# Minibinder design against flagellar protein FlaF from a Rhodospirillaceae bacterium

Target sequence: MKPDTSAYARAHAATLKGHPLESEALIRAARMLEQARTRPGDTKAFAEALDFNFKLWTVFQADVSDPASPLPLKLREELMSLSLYMDRSIRSLLREFDDKILQGMIDVNRTLASETGRANHSIDRSAGSGLEL

Starting binder: MTLKERFPGYTDEEIKHFENLLDVLIELKEQMRNGKFTPEIKRRFKYYYDEFTKAVERFARPRR

Here is the predicted structure of the unmutated complex.
């Protein structure tokens, strides 16, 4: 059963409005996991995908642990739970390769990236020859 | 298929070391989630985080 990340992603995006780096990081995290999944004998792709995802979700946990975090306590606790879910998924993959675990991690990253990317995408109208913000 | 079968160039000891580092980090993350932000827990987290990064780099590099 999938965790409900849609409401969480929307609240997080609203708090960090206009910060495109987090959406790009989530897209990269999912893409790296997909590459590791399609190249099962590639040790480098696997290790790099797990490391990037571990570090990304450790940063998210640190952000919501910060007393200055603007997120409500309930949402901060849910993000902490997702971070632990990611850590446990990585640990399980170190013991045994499992496509379902990889799909779960990809789905979480893609869902959060999609919600954040939609917010950023709505500002893309100055793609002309200059800065017009 | 087990991870050992997919990556035969790594010893059981190397894989176990990597798992142990992650286990410590997960435990420290749980303690922080429960509100334990002592200087000792923070120092241990930084130490094991750096060791985990080093371990990943060893797994990611081909042997010379």
């Amino acid at each position: 059963m999938k965790p409900d990340t849609s409401a969480y992603a929307r609240a997080h995006a609203a708090t960090l409005k206009g910060h495109p780096l987090e959406s790009e990081a989530l897209i990269r995290a999912a893409r790296m996991l997909e590459q590791a999944r399609t190249r099962p004998g590639d040790t480098k792709a696997f290790a790099e995908a797990l490391d990037f995802n571990f570090k990304l979700w450790t940063v998210f946990q640190a952000d919501v642990s910060d007393p200055a975090s603007p997120l409500p306590l309930k949402l901060r606790e849910e993000l902490m739970s997702l971070s632990l879910y990611m850590d446990r998924s990585i640990r399980s993959l170190l013991r045994e390769f499992d496509d379902k675990i990889l799909q779960g991690m990809i789905d979480v990253n893609r869902t959060l990236a999609s919600e954040t990317g939609r917010a950023n995408h709505s500002i893309d109208r100055s793609a002309g020859s200059g800065l017009e913000l | 298929m087990t991870l050992k079968e997919r990556f035969p160039g790594y010893t059981d000891e190397e894989i176990k070391h990597f798992e142990n580092l992650l286990d410590v980090l997960i435990e420290l993350k749980e303690q922080m989630r429960n509100g334990k932000f002592t200087p000792e827990i923070k120092r241990r987290f930084k130490y094991y985080y750096d060791e985990f990064t080093k371990a990943v780099e060893r797994f990611a590099r081909p042997r010379r």

All structures here are computed models, and the binding outcomes drawn from them are predictions, not measurements.

1. L25K replaces a leucine in the binder's first helix that rests against target F54. Engineered into the starting design, the initial baseline, the mutation is predicted to loosen binding sharply. The binder can no longer be placed reliably, perhaps because a charge is costly to bury beside the aromatic ring.

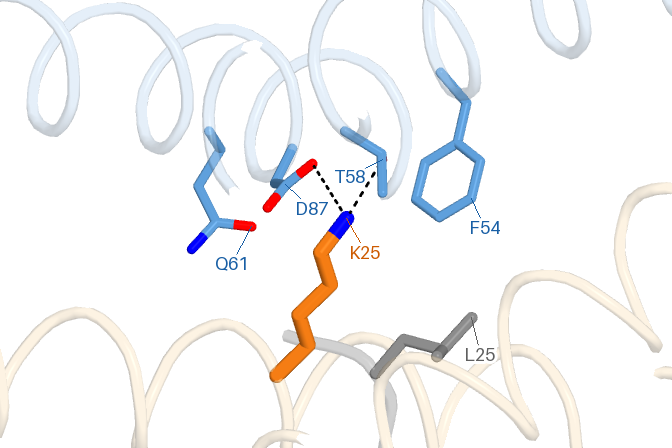
L25K near target F54, T58, Q61 and D87, with the old side chain gray, the new one orange and target residues blue. Dashes in these pictures mark polar contacts in a single prediction; the text follows the consensus of the predictions, so the two can differ.

2. L3S changes a binder loop leucine that contacts target F46. In this variant, the predicted interaction is weakened. Serine only grazes target L94 and R95, and is probably too small and polar to cover the hydrophobic surface.

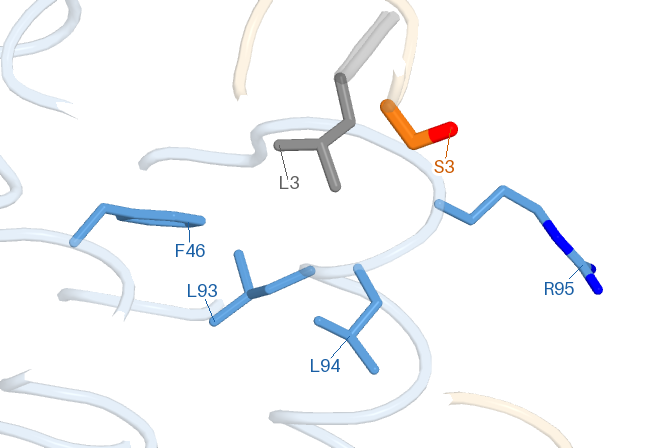
L3S with target F46, L93, L94 and R95.

3. T53R alters a second-helix threonine that brushes target K55. The variant is predicted to perform better than the baseline and takes its place. Arginine makes only slight contact with target D51, while binder Y49 gains a hydrogen bond to that aspartate. A positive charge near the acid may help.

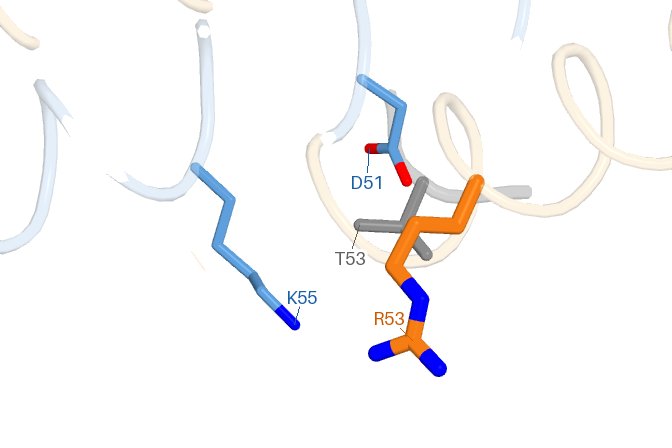
T53R with target D51 and K55.

4. F18Y, F45R and R53Q change binder residues that touch target L94, T58 and, faintly, D51, respectively. In the model, the trio seems to hurt binding badly. R45 hydrogen-bonds to target Q61 and Q53 to target D51, but the binder shifts, Y18 has no stable partner, and binder L3 leaves target F46. The new polar bonds apparently cannot offset the lost packing.

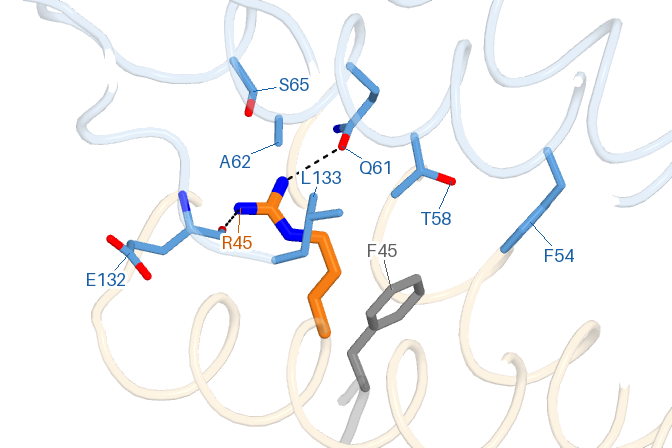
F45R with target F54, T58, Q61, A62, S65, E132 and L133.

5. This candidate combines L22I, R33M and Y49R. Binder L22 sits among target F54, I90, R91 and L94; binder R33 bonds to target Q61 and D87; binder Y49 bonds to target D51 and lies on F54 and K55. Once all three are introduced, the predicted interaction weakens greatly. I22 keeps the same neighbors, but M33 cannot make arginine's polar bonds and R49 disengages. Either loss could contribute.

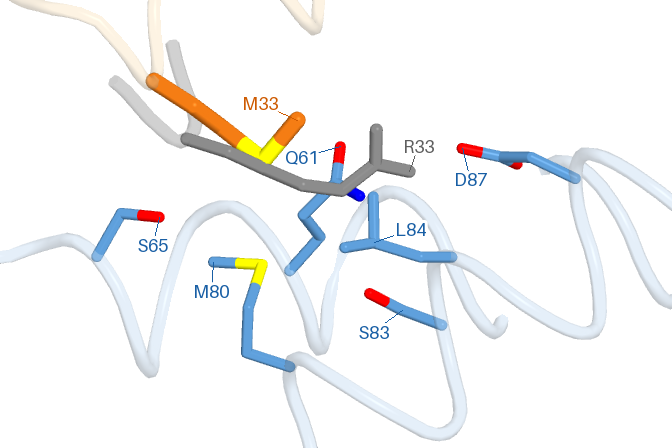
R33M with target Q61, S65, M80, S83, L84 and D87.

6. F45L shrinks a second-helix residue resting on target T58. Engineered into the baseline, it loosens predicted binding considerably. Leucine still reaches that threonine, but binder L22 loses target L94 and binder R33 loses target Q61. The ring may help seat the helices.

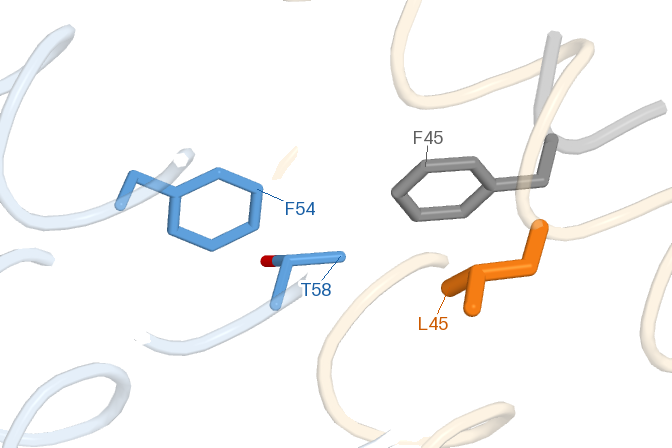
F45L with target F54 and T58.

7. R6E, F7Y and R53Q come together. Binder R6 touches target P40 and F97, binder F7 covers target G41 through T43 and F46, and binder R53 skims target D51. The modeled interaction is greatly weakened. E6 makes only glancing contacts, Y7 slides toward target A47, and Q53 meets target K55. The charge reversal may unsettle the loop, though no mutation is isolated.

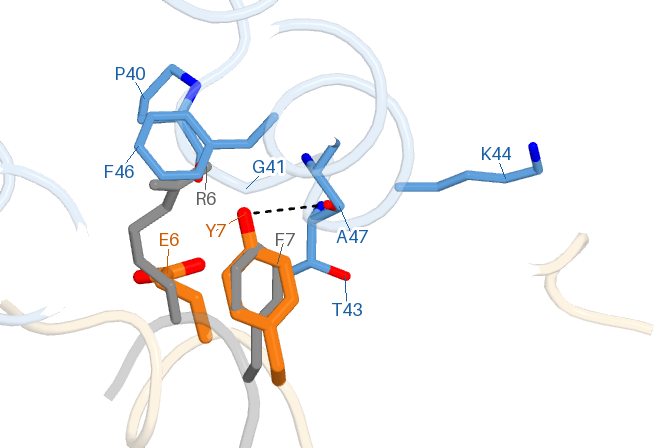
F7Y and R6E with target P40, G41, T43, K44, F46 and A47, the old binder overlaid on the new pose.

8. F18Y, now alone, adds a hydroxyl to the binder ring that contacts target L94. The variant is expected to perform worse than the baseline. Tyrosine keeps that contact, but binder F7 loses target G41 and binder E19 loses packing with target R91. The hydroxyl may suit this nonpolar spot poorly.

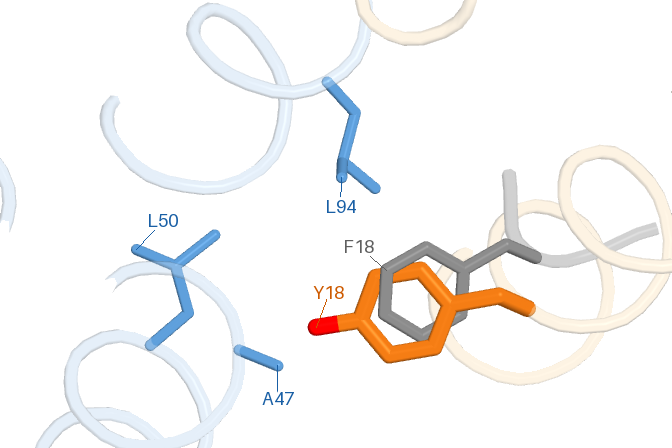
F18Y with target A47, L50 and L94.

9. R6Y replaces the binder loop arginine lying against target P40 and F97. It seems to hurt predicted binding severely. Tyrosine touches both residues too, and binder E19 parts from target L94. These contacts do not explain so large a drop.

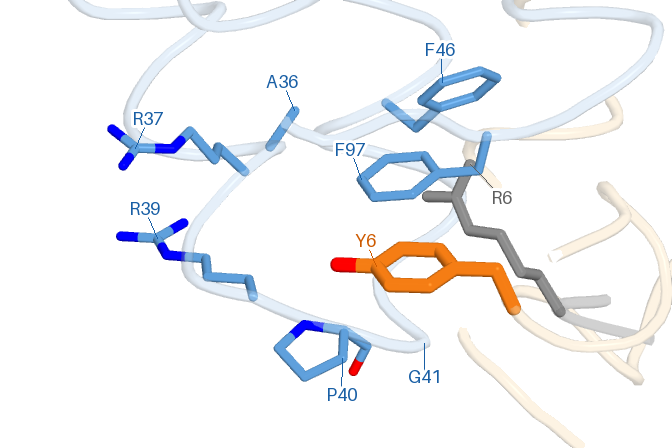
R6Y with target A36, R37, R39, P40, G41, F46 and F97.

10. D23L, F45K and Y49V replace binder residues that, respectively, form a salt bridge with target R91, rest on target T58, and engage target D51, F54 and K55. Once they are introduced, the predicted interaction weakens drastically. No dependable placement emerges, plausibly because a charge pair and two rings disappear together.

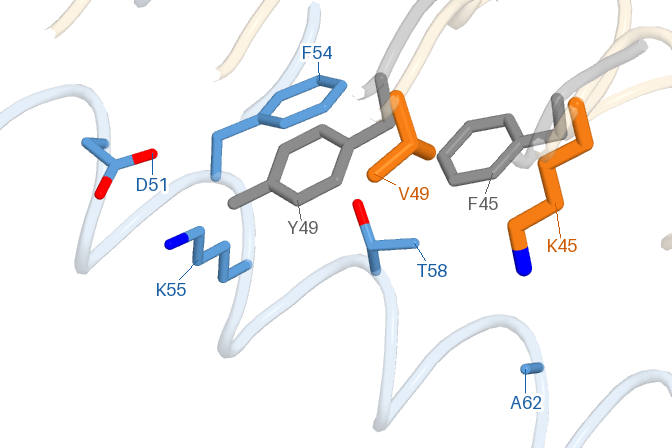
Y49V and F45K with target D51, F54, K55, T58 and A62.

11. Y10T, L25H and Y49Q change binder residues touching target T43, target F54, and target D51, F54 and K55, respectively. Engineered into the baseline, they tighten predicted binding, and all three carry forward. T10 has no lasting contact, and Q49 lies against target F54 and T58. H25 keeps target F54 and adds hydrogen bonds to target T58 and D87. Unlike lysine, histidine offers a flat ring that can bond while uncharged, which may suit this site, though the credit cannot be divided.

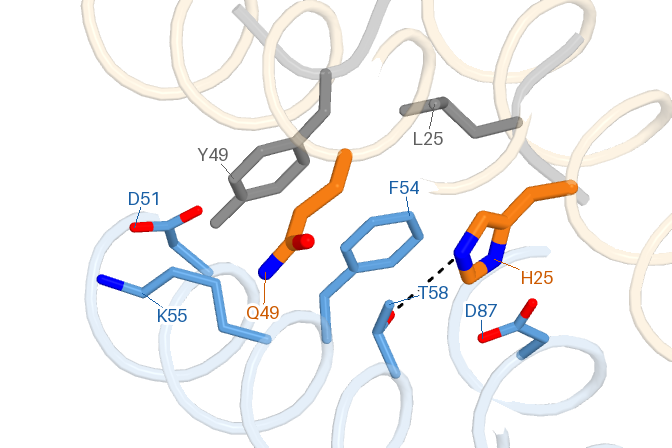
Y49Q and L25H with target D51, F54, K55, T58 and D87.

12. This candidate carries E30R, F37K and Q49M. Binder E30 pairs with target R88, binder F37 contacts target A62 and S65 through P67, and binder Q49 touches target F54 and T58. The predicted interaction is much weakened. R30 and K37 both disengage, M49 moves to target K55, and binder H25 loses its hydrogen bonds. Repulsion from target R88 and the missing ring are both plausible causes.

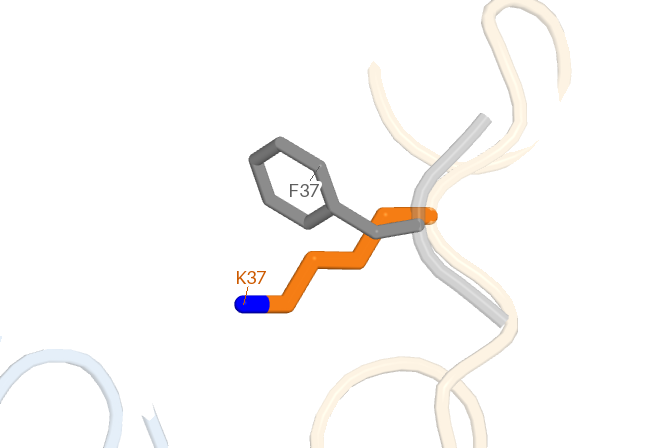
F37K with the old binder overlaid on the new pose and no target residue near enough to draw.

13. F18Y, E19Q and L22A all fall in the first helix. Binder F18 touches target L94, binder E19 forms salt bridges with target R91 and R95, and binder L22 contacts target F54, I90, R91 and L94. The variant is predicted to perform worse than the baseline. Y18 adds target A47 and Q19 bonds to the backbone of target L94, but the E19 salt bridges vanish and A22 hardly reaches the target. Those losses probably outweigh the gains.

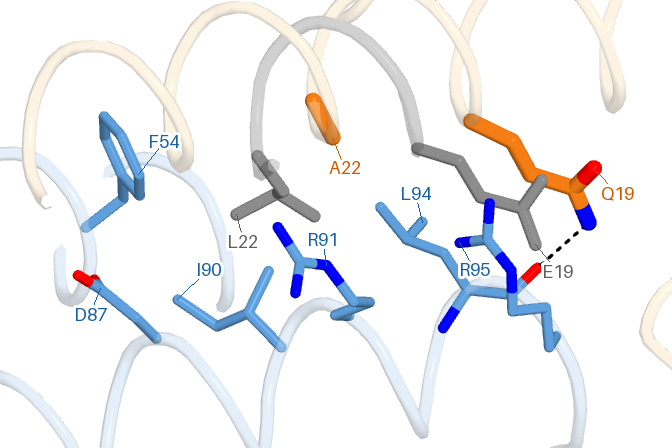
E19Q and L22A with target F54, D87, I90, R91, L94 and R95.

14. F52W enlarges a second-helix ring set against target F54. It seems to hurt binding in the model. Tryptophan finds no new partner, while binder F37 and F45 both lose target A62. The extra bulk may nudge the binder out of position.

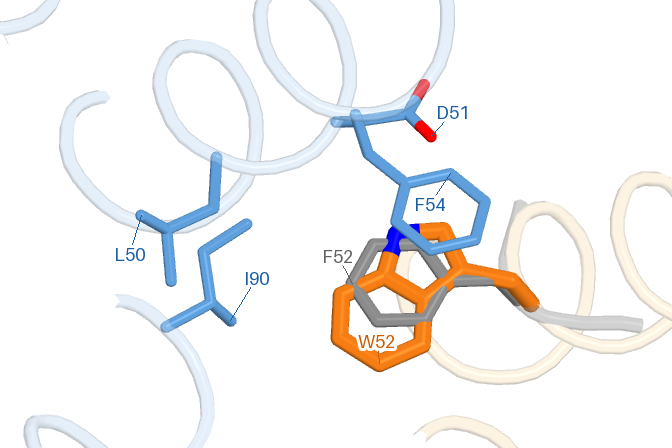
F52W with target L50, D51, F54 and I90.

15. Q49Y restores the original tyrosine where binder glutamine touches target F54 and T58. Once it is introduced, the predicted interaction strengthens, and this candidate becomes the baseline. The ring spans target F54, K55 and T58, and binder R53 gains a salt bridge with target D51. Broader packing likely helps, which suggests that candidate 11 owed its gain to L25H, Y10T or both.

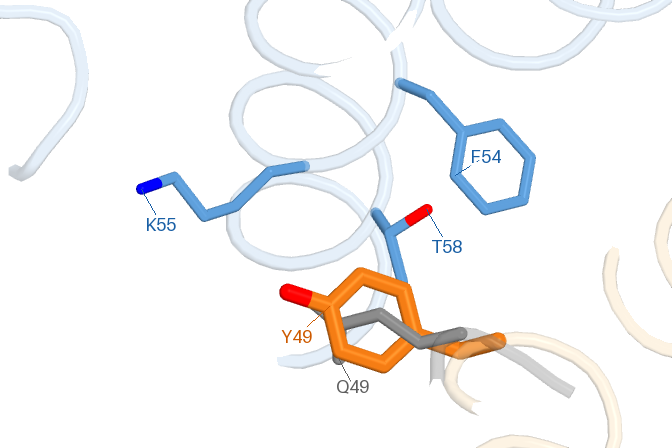
Q49Y with target F54, K55 and T58.

16. K29R replaces a binder lysine that hydrogen-bonds to target S83 and forms a salt bridge with target D87. Engineered into the baseline, it is predicted to loosen binding. Arginine keeps both partners and adds bonds to target T58 and Q61, but binder H25 loses T58. The two side chains may compete for that threonine.

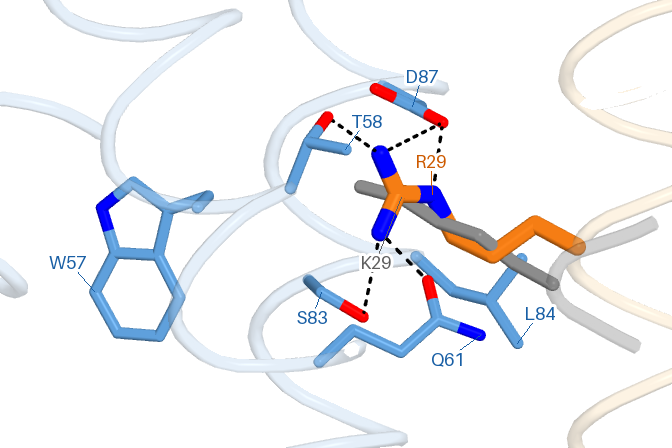
K29R with target W57, T58, Q61, S83, L84 and D87.

17. L22A, alone this time, trims a binder leucine nestled against target D87, I90 and R91. The computed interaction is greatly weakened. Alanine retains only target R91, and binder L3 and F7 both lose target F97. A gap in the middle of the interface is the likely cause.

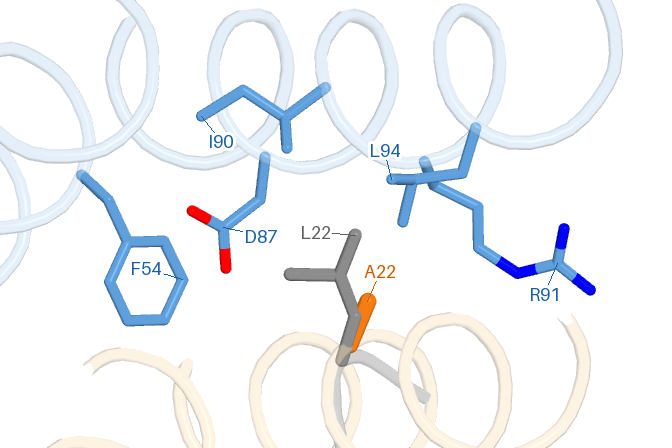
L22A with target F54, D87, I90, R91 and L94.

18. L22V puts a mid-sized side chain at the same site beside target D87, I90 and R91. The variant is predicted to perform worse than the baseline, though less so than with alanine. Valine holds target D87 and R91 but misses I90, suggesting that leucine's reach matters.

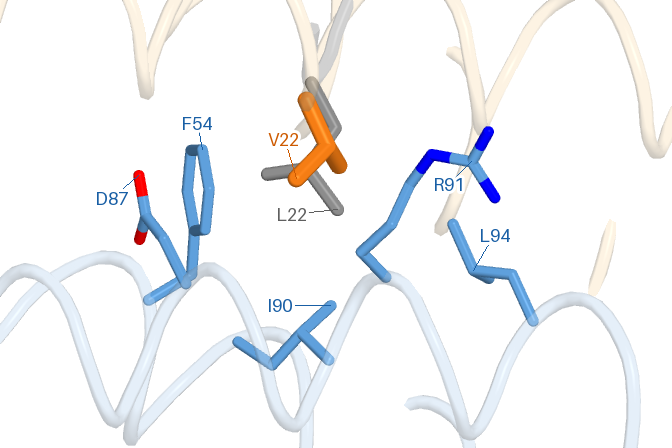
L22V with target F54, D87, I90, R91 and L94.

19. M1A changes the binder's first residue, whose backbone hydrogen-bonds to that of target F97. It seems binding-neutral in the model, and the baseline stays. Alanine makes the same bond, presumably because no side chain is needed for it.

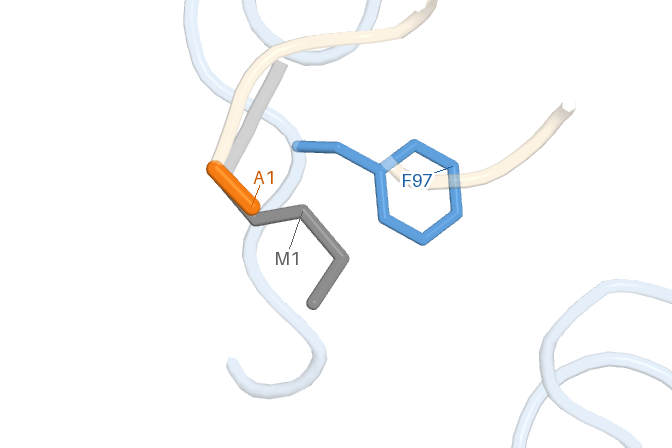
M1A with target F97.

The best design is candidate 15, which carries Y10T, L25H and T53R. Its modeled interface is confident, and it is predicted to bind far better than the start.

Final binder: MTLKERFPGTTDEEIKHFENLLDVHIELKEQMRNGKFTPEIKRRFKYYYDEFRKAVERFARPRR

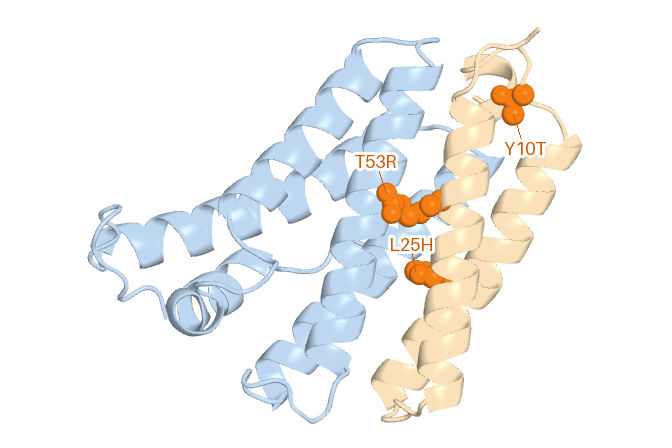
The final complex, with the target pale blue, the binder pale orange and side chains that differ from the start as orange spheres.

The predictions favor a binder that covers FlaF's hydrophobic surface with closely fitted side chains. Leucine at binder position 22 reaches target I90, while binder L3, F7 and F18 cover target F46, L94 and F97 between them. Around target F54 and T58, the models prefer phenylalanine at binder positions 45 and 52 and tyrosine at 49.

The favored polar residues match their neighbors. Binder H25 bonds to target T58 and D87, binder K29 to target S83 and D87, and binder R53 to target D51. Binder R6 pairs with target D99. Binder E19, D23 and E30 meet target R88, R91 and R95, although these acids were only changed in combinations.

The predictions argue against lysine at binder position 25, smaller residues at 3, 22 and 45, tyrosine at 6 or 18, tryptophan at 52 and arginine at 29. They also suggest that an added hydrogen bond is of little value when it displaces an existing contact.